# Designing a minibinder against SSCRP from Tolypocladium

A lone tryptophan, the only one in the target sequence, sits in a loop near the C-terminus of the SSCRP protein from Tolypocladium. It marks the site where a 93-residue minibinder is modelled. Every structure and outcome here comes from computation, and none has been checked at the bench.

Target sequence: MKYSALSIGLFAGALGAPPSEVFMRDDVQTAHLTFHTDSCPETYALAVKADGSTVETAHDGLDIFLIDAPDYLAYSMCKFQTPGEVTLSTKLASDNVTTQIVLSPPQPVLSVRCEGKCLGTYVACYTSSGMLVGPCCNGFCAADLCRPWNTGR

Starting binder: MSKKEILAEALKELLKDPEAKKLLKEFMASDDYPNIMIKPPDKNALGADIKPFIDEDGKPFVAIALSRGDKIEILGMPKEEFNEVLKEVLKEQ

Co-folded model of the target and the binder:
């Protein structure tokens, strides 16, 4: 796996930098996820801070087969709690831009936990010295920038 | 040019980099391999971002974003087709 989550075992800087820890948490990304059922056109949305905290969905009665993840690399950086075993895959939505997570078999998602940093659209994905900065939240890294999947259209 | 021909030409160039060759072989060998990001060594060289997806039937699918300077091309194909092209190019190495 090329993308690493934020290092979990790290303490906030040497010798108590509590304000720095609080400030870094305030800089964390938020994943805006939309959960789709397979039986009806019901959906629900969830905003999950990528700070490692667990967010309950409160929708344990809905079988979810797709999750829209347009602004966060949720496939790699989120953990979805389900009652049974699940296989997760990704696909592009019909808009050719939005990355979707596919659940097989469809089942409720009880909670979500996200942690890690990804790069927003048109954010530089290489440094001036040519080092890879990190993964794109949605889309791909090309010509120095993270770009949406519909680039060149 | 067909998308297979575009991919084959791209792979011939990318495989000149030993690190890219290693990553591409690992990607071909596994259905669960994460995306590959191949940085071009300079602005005139080819770069690639290769991501695994599934198609509407749940079968492995690959999106390939190729770039050279400001020019970007995006290809999509079944992973089996991607693997066939890669195997052919590797035989020619």
């Amino acid at each position: 796996m090329k993308y690493s989550a934020l290092s979990i075992g790290l303490f906030a800087g040497a010798l108590g930098a509590p304000p720095s820890e609080v400030f870094m948490r305030d800089d964390v990304q938020t994943a805006h996820l939309t959960f789709h059922t397979d039986s009806c056109p019901e959906t629900y949305a969830l905003a999950v801070k990528a700070d490692g905290s667990t967010v309950e969905t409160a929708h344990d009665g809905l079988d979810i087969f797709l999750i829209d993840a347009p602004d966060y690399l949720a496939y790699s950086m989120c953990k979805f709690q389900t009652p049974g075993e699940v296989t997760l895959s990704t696909k592009l939505a019909s808009d050719n831009v939005t990355t979707q997570i596919v659940l097989s078999p469809p089942q409720p998602v009880l909670s979500v936990r996200c942690e890690g940093k990804c790069l927003g659209t048109y954010v530089a994905c290489y440094t001036s010295s040519g080092m890879l900065v990190g993964p794109c939240c949605n889309g791909f890294c090309a010509a120095d920038l993270c770009r949406p999947w519909n680039t060149g259209r | 040019m067909s998308k297979k021909e575009i991919l084959a030409e791209a792979l011939k160039e990318l495989l000149k980099d030993p690190e890219a060759k290693k990553l591409l072989k690992e990607f071909m060998a596994s259905d669960d391999y994460p995306n590959i990001m191949i940085k071009p060594p300079d602005k005139n060289a080819l770069g690639a971002d290769i991501k695994p997806f599934i198609d509407e039937d749940g079968k492995p699918f690959v999106a390939i974003a190729l770039s050279r300077g400001d020019k970007i091309e995006i290809l999509g194909m079944p992973k089996e087709e991607f693997n066939e092209v890669l195997k052919e190019v590797l035989k020619e190495q």

At the start, the binder's second strand runs along target residues Ser89 to Leu92, while side chains from several binder strands rest against the target's Phe140 and Trp149. Each variant is built on the best design so far and compared with it.

## S67Q

What happens when Ser67, on the binder's third strand, becomes glutamine? The variant ranks far worse. Serine fits against the target's Ala142, whereas the glutamine variant cannot be placed reliably on the target. The longer side chain may lack room here. The starting design stays.

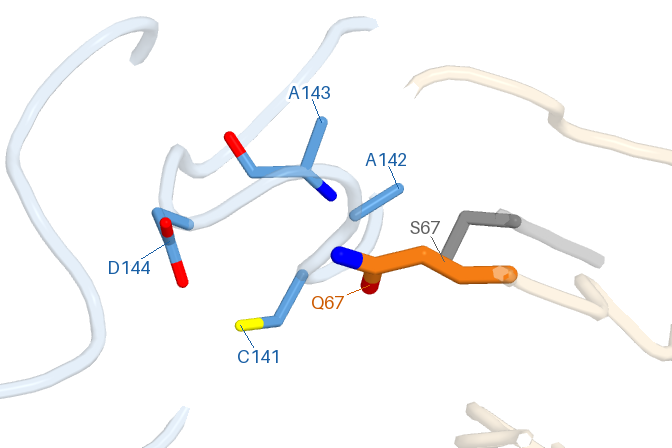
S67Q beside target residues Cys141 to Asp144, with the old side chain gray, the new one orange and the target's residues blue. Each close-up shows one of several predicted models, with close polar atoms joined by dashes; the description keeps to bonds found in a majority of the models.

## K39P + P52Y + G69V

How does the binder respond to K39P + P52Y + G69V, in its first strand, second strand and a loop? Computed binding goes down, and the set is dropped.

Lys39 lies against the target's Tyr126 and Gly130, the backbone of Pro52 hydrogen-bonds to target Thr90, and Gly69 only grazes target Ala143. The variant's position is too uncertain to assign new contacts. Proline removes a backbone NH and valine restricts a flexible loop, but no single substitution can be blamed.

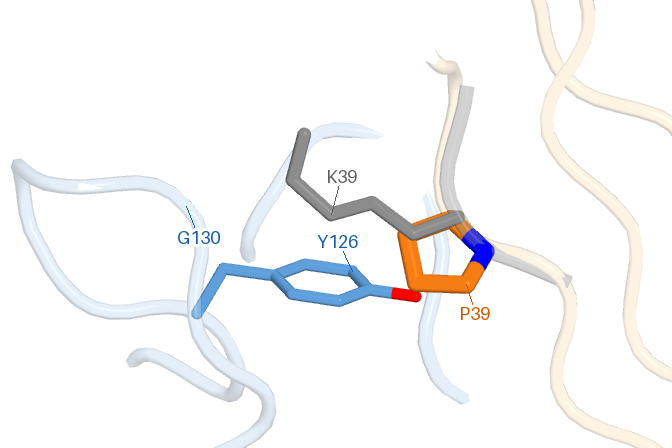
K39P near target Tyr126 and Gly130, with the variant laid onto the earlier design's pose.

## F53I + E56I + I72T

What does F53I + E56I + I72T do? It is predicted to diminish binding, so the starting design remains.

Phe53, on the binder's second strand, covers the target's Thr90, Lys91, Leu92 and Trp149. Glu56, in a loop, forms a salt bridge with target Lys91, and Ile72, on the fourth strand, meets target Phe140, Ala142, Arg147 and Thr151. The variant has no dependable binding mode. Losing a ring, a charge and some hydrophobic surface could each contribute.

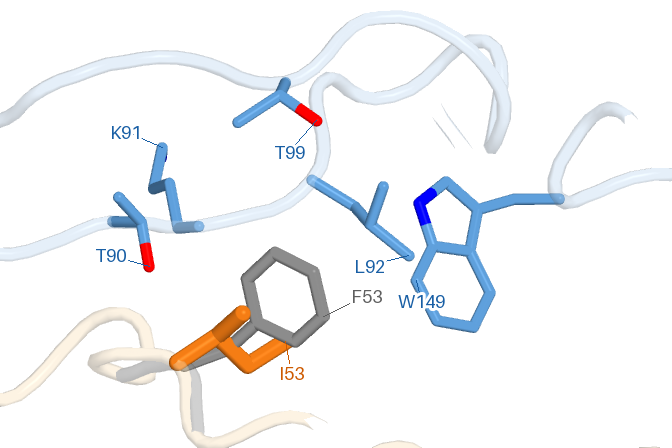
F53I near target Thr90, Lys91, Leu92 and Trp149, with the variant laid onto the earlier design's pose.

## P34K + F53V + A65V

How does P34K + F53V + A65V compare? It ranks far lower and is set aside.

The binder's loop residue Pro34 has no stable contact with the target, while Ala65, on the third strand, touches target Phe140. The model cannot settle where this variant sits. Valine may be too small to replace the Phe53 ring, or too bulky to replace Ala65, but these effects are not separated.

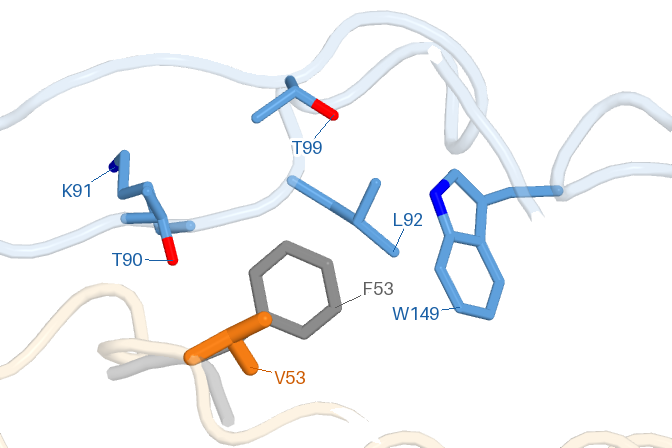
F53V near target Thr90, Lys91, Leu92 and Trp149, with the variant laid onto the earlier design's pose.

## K39Y

What follows from K39Y alone, on the binder's first strand? Computed binding goes up sharply, making this the best design so far.

Where lysine touched the target's Tyr126 and Gly130, tyrosine reaches its Phe11, Leu132 and Cys141. A ring plausibly suits this nonpolar patch better than a flexible, charged chain. The binder also shifts: its Lys43 gains a salt bridge with target Asp144, its Ala65 meets target Trp149, and its Lys51 leaves target Phe140. The benefit may therefore extend beyond the ring itself.

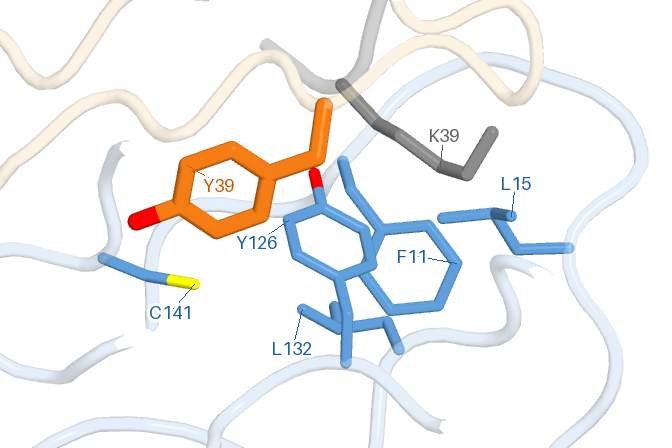
K39Y among target Phe11, Tyr126, Leu132 and Cys141, with the old binder laid onto the new pose.

## N35L

And N35L, on the same strand? This substitution is predicted to diminish binding greatly, and the K39Y design stays.

Asparagine just brushes the target's Ile8, and leucine makes only glancing contact with its Leu6, Ser7, Ile8 and Leu73. As the binder moves, its Tyr39 loses target Phe11, and its Ala65 and Ile74 lose target Trp149. In this setting, leucine seems to gain too little to offset the packing lost elsewhere.

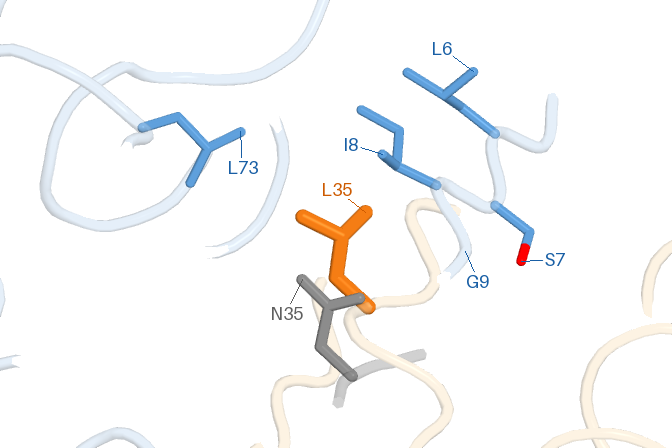
N35L near target Leu6, Ser7, Ile8 and Leu73.

## Y39Q + I54K + I64V

Where does Y39Q + I54K + I64V, spread over three binder strands, rank? Far lower, so it is not kept.

Glutamine removes the ring that meets target Phe11, Leu132 and Cys141. Lysine puts a charge where Ile54 touches target Ser89 and Val102 and pairs its backbone with Thr90. Ile64 only skims target Trp149. No trustworthy arrangement emerges for the variant, and the two polar replacements are the likelier causes, though neither is tested alone.

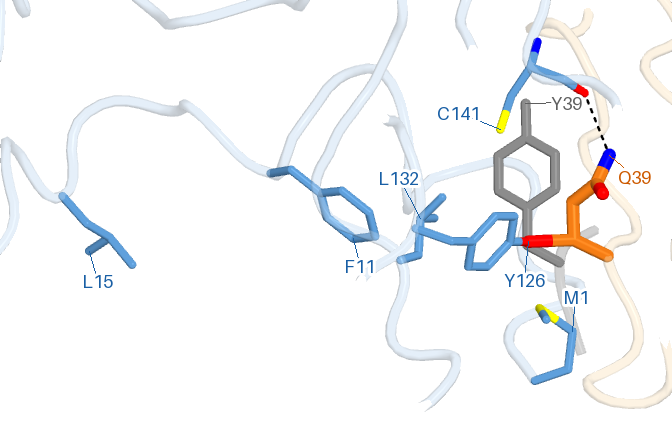
Y39Q near target Phe11, Tyr126, Leu132 and Cys141.

## D49N + A63L

What comes of D49N + A63L, on the binder's second and third strands? The pair ranks better and is carried forward alongside K39Y.

Like aspartate, Asn49 rests on target Phe140, and it restores a hydrogen bond to the backbone of target Cys141 that the starting design had. Leu63 touches target Trp149 as alanine did, with more nonpolar surface to offer. Either could account for the gain.

The binder shifts, bringing its Ile72 against target Thr151. Its Tyr39 leaves target Phe11, its Ser67 loosens from target Ala142, and its Lys51 loses a hydrogen bond to the backbone of target Gly139.

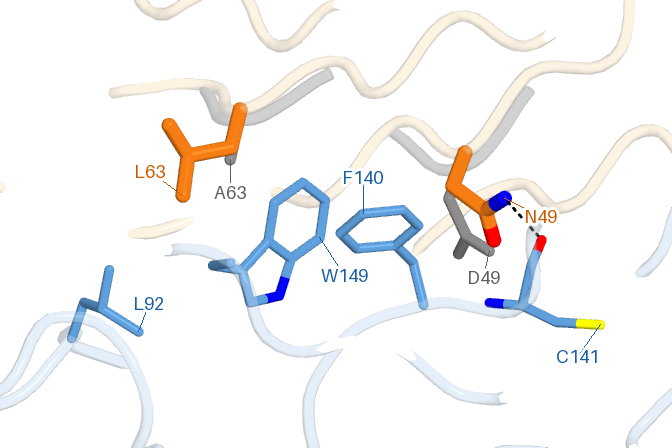
D49N + A63L beside target Phe140, Cys141 and Trp149.

## Y33D + N35L + E73V

How does the design fare with Y33D + N35L + E73V? The combination is predicted to boost binding and becomes the best design so far.

None of the three old residues holds a lasting target contact. Asp33, in a binder loop, now nestles against the target's Tyr75, Ser89 and Thr90. Its backbone hydrogen-bonds to Tyr75, and it bonds to both the side chain and backbone of Thr90. Leu35 pairs backbone to backbone with target Ile8, while Val73, on the fourth strand, stays out of contact.

Elsewhere, binder Leu23 meets target Ser7, binder Met37 meets target Ile8, and the backbone of binder Leu46 bonds to target Tyr3, though binder Ile72 leaves target Thr151. N35L ranked far lower alone on an earlier design, so its effect appears to depend on context. The credit here belongs to the set.

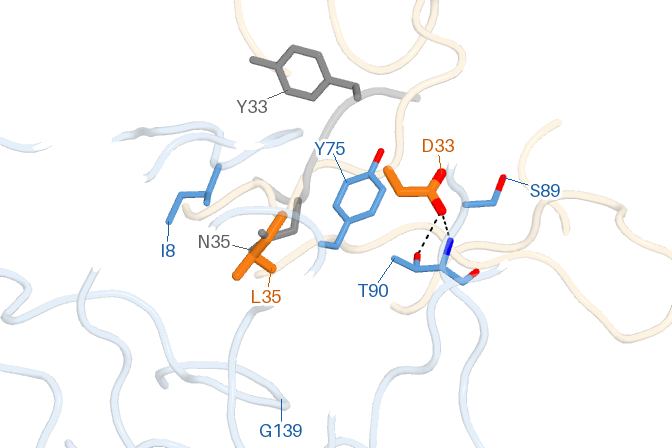
Y33D + N35L near target Ile8, Tyr75, Ser89 and Thr90, with the old binder laid onto the new pose.

## F53L

What is the effect of F53L on its own? The variant ranks lower, and phenylalanine stays.

Leucine touches the same target residues, Thr90, Lys91 and Leu92, and binder Leu63 gains contact with Leu92. However, binder Asp33 loses its backbone bond to target Tyr75 and its contact with Ser89, and binder Leu23 leaves target Ser7. The larger, flat ring may help position distant parts of the interface.

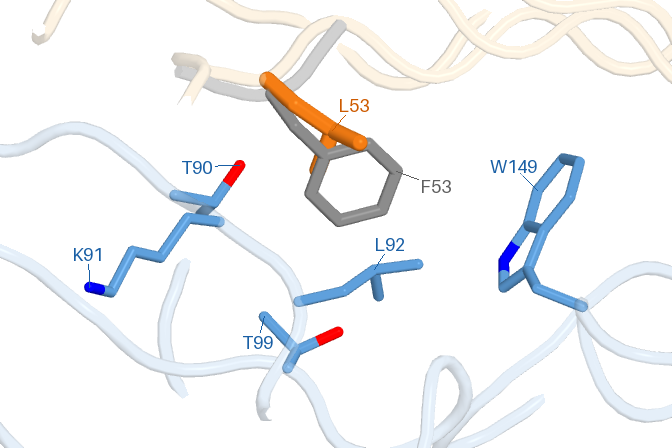
F53L beside target Thr90, Lys91, Leu92 and Trp149.

## D17L + L23N + L46I

What happens with D17L + L23N + L46I? Computed binding goes down, and none of these is retained.

The binder's loop residues Asp17 and Leu46 both engage target Tyr3, and their replacements keep no consistent contact. Leu23, on the second helix, spans target Ala5, Leu6 and Ser7, whereas asparagine reaches only Leu6. The binder shifts, its Leu35 unpairs from target Ile8, and its Asp33 loses Ser89 and the backbone bond to Tyr75 on the target. Together, the substitutions seem to loosen the hold on the target's N-terminal stretch.

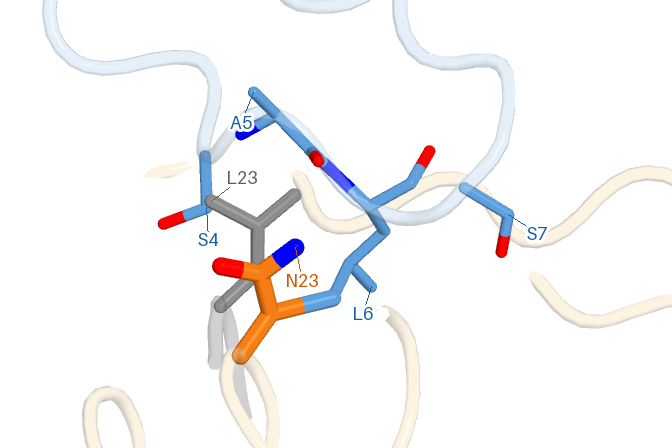
L23N beside target Ser4, Ala5, Leu6 and Ser7.

## N49Y

How does N49Y, on the second strand, perform? It ranks far worse, so asparagine remains.

Tyrosine keeps the contact with target Phe140 and the hydrogen bond to the Cys141 backbone, and adds packing against Cys141. These local contacts do not explain the drop. The ring's bulk may displace the binder, which shifts so that its Leu23 loses target Ala5 and Leu6, and its Asp33 loses the backbone bond to target Tyr75.

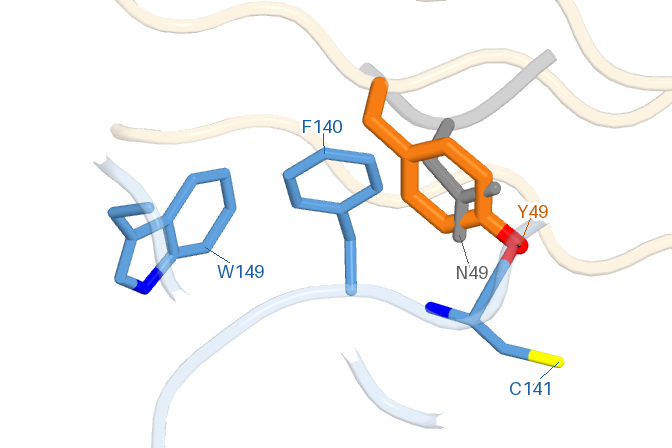
N49Y beside target Phe140, Cys141 and Trp149.

## F53H + S67K + I74E

What about F53H + S67K + I74E? Computed binding goes down steeply, and the set is discarded.

Histidine puts a smaller, more polar ring against target Thr90 to Leu92, and lysine lengthens a side chain that lightly touches target Ala142. Glutamate brings a charge to the binder's fourth strand, where Ile74 meets target Phe140, Trp149 and Thr151. The variant's placement is unresolved. Charge beside those aromatic rings is a plausible cost, but not an isolated one.

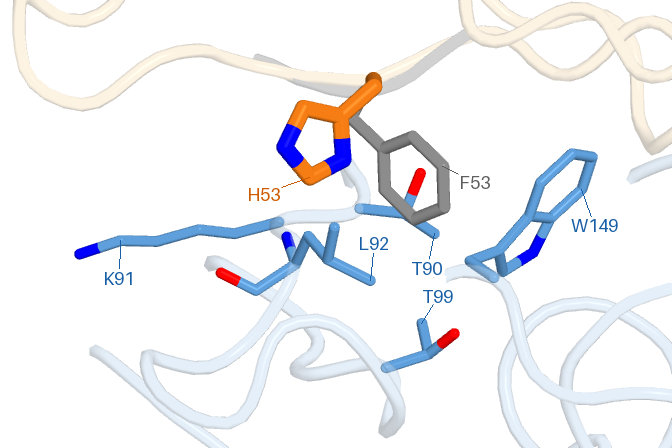
F53H near target Thr90, Lys91, Leu92 and Trp149, with the variant laid onto the earlier design's pose.

## D33F + F53M + I54F

How does D33F + F53M + I54F rank? Far worse than the best design so far, which stands.

Phe33 cannot make aspartate's side-chain hydrogen bonds around target Thr90. Met53 exchanges a rigid ring for a flexible chain, and Phe54 adds bulk where isoleucine fits against target Ser89 and Val102. The model finds no convincing fit, perhaps because all three disturb the same target strand.

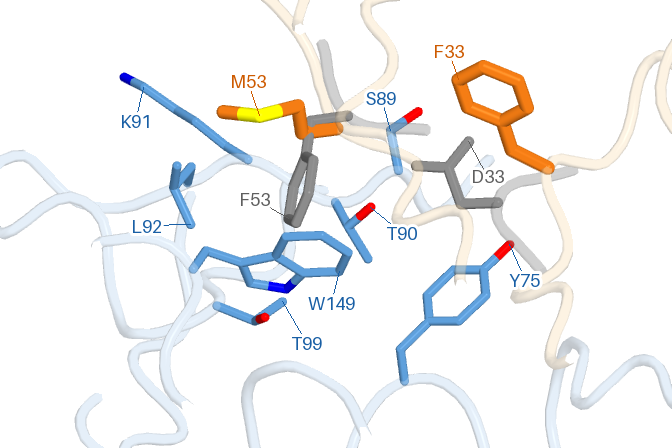
D33F + F53M near target Tyr75, Ser89 to Leu92 and Trp149, with the variant laid onto the earlier design's pose.

## E19Y

What does E19Y do on the binder's second helix? Computed binding is essentially unchanged, and glutamate stays.

Glutamate only grazes the target's Tyr3 and Ala5. Tyrosine settles against Ala5, but binder Leu23 loses target Ser7, so the gain and loss may cancel.

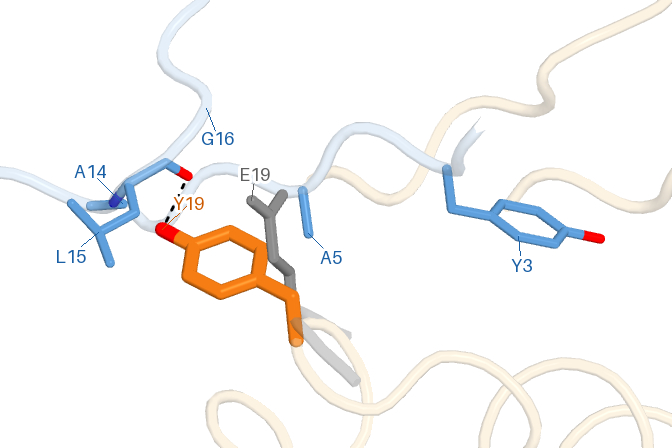
E19Y near target Tyr3 and Ala5.

## The resulting design

The overall best design carries Y33D + N35L + K39Y + D49N + A63L + E73V. It ranks far better than the start, and its interface is predicted with confidence.

Final binder: MSKKEILAEALKELLKDPEAKKLLKEFMASDDDPLIMIYPPDKNALGANIKPFIDEDGKPFVLIALSRGDKIVILGMPKEEFNEVLKEVLKEQ

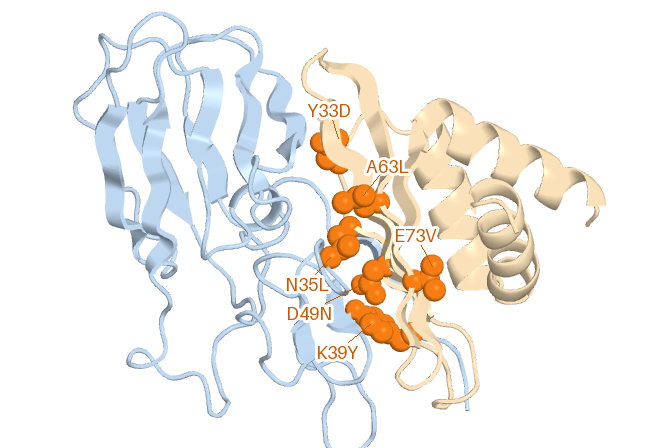
The whole final complex, with the target pale blue, the binder pale orange and the side chains that differ from the start as orange spheres.

## What this target wants

The predictions favor a binder that pairs its backbone with two target strands. Binder residues 35, 37 and 39 pair with target Ile8, Leu6 and Ser4, supported by the binder's nonpolar Leu23. Tyrosine at binder position 39, against target Tyr126, Leu132 and Cys141, is the one substitution that gave a clear gain by itself.

Along target Ser89 to Leu92, the models favor keeping the binder's Phe53 and Ile54, with a small hydrogen-bonding aspartate at 33 and Glu56 opposite target Lys91. Every variant replacing Phe53 ranks lower, although only leucine is tested alone. Around target Phe140 and Trp149, they favor nonpolar binder side chains at 63, 65, 72 and 74, with a compact asparagine at 49. Much of this evidence comes from grouped substitutions.

The predictions argue against a bulky ring at binder position 49, long side chains at 67 and, less directly, charges at 54 or 74. They also caution that a substitution can keep its local contacts yet cost others across the interface, so each is best judged in the whole complex.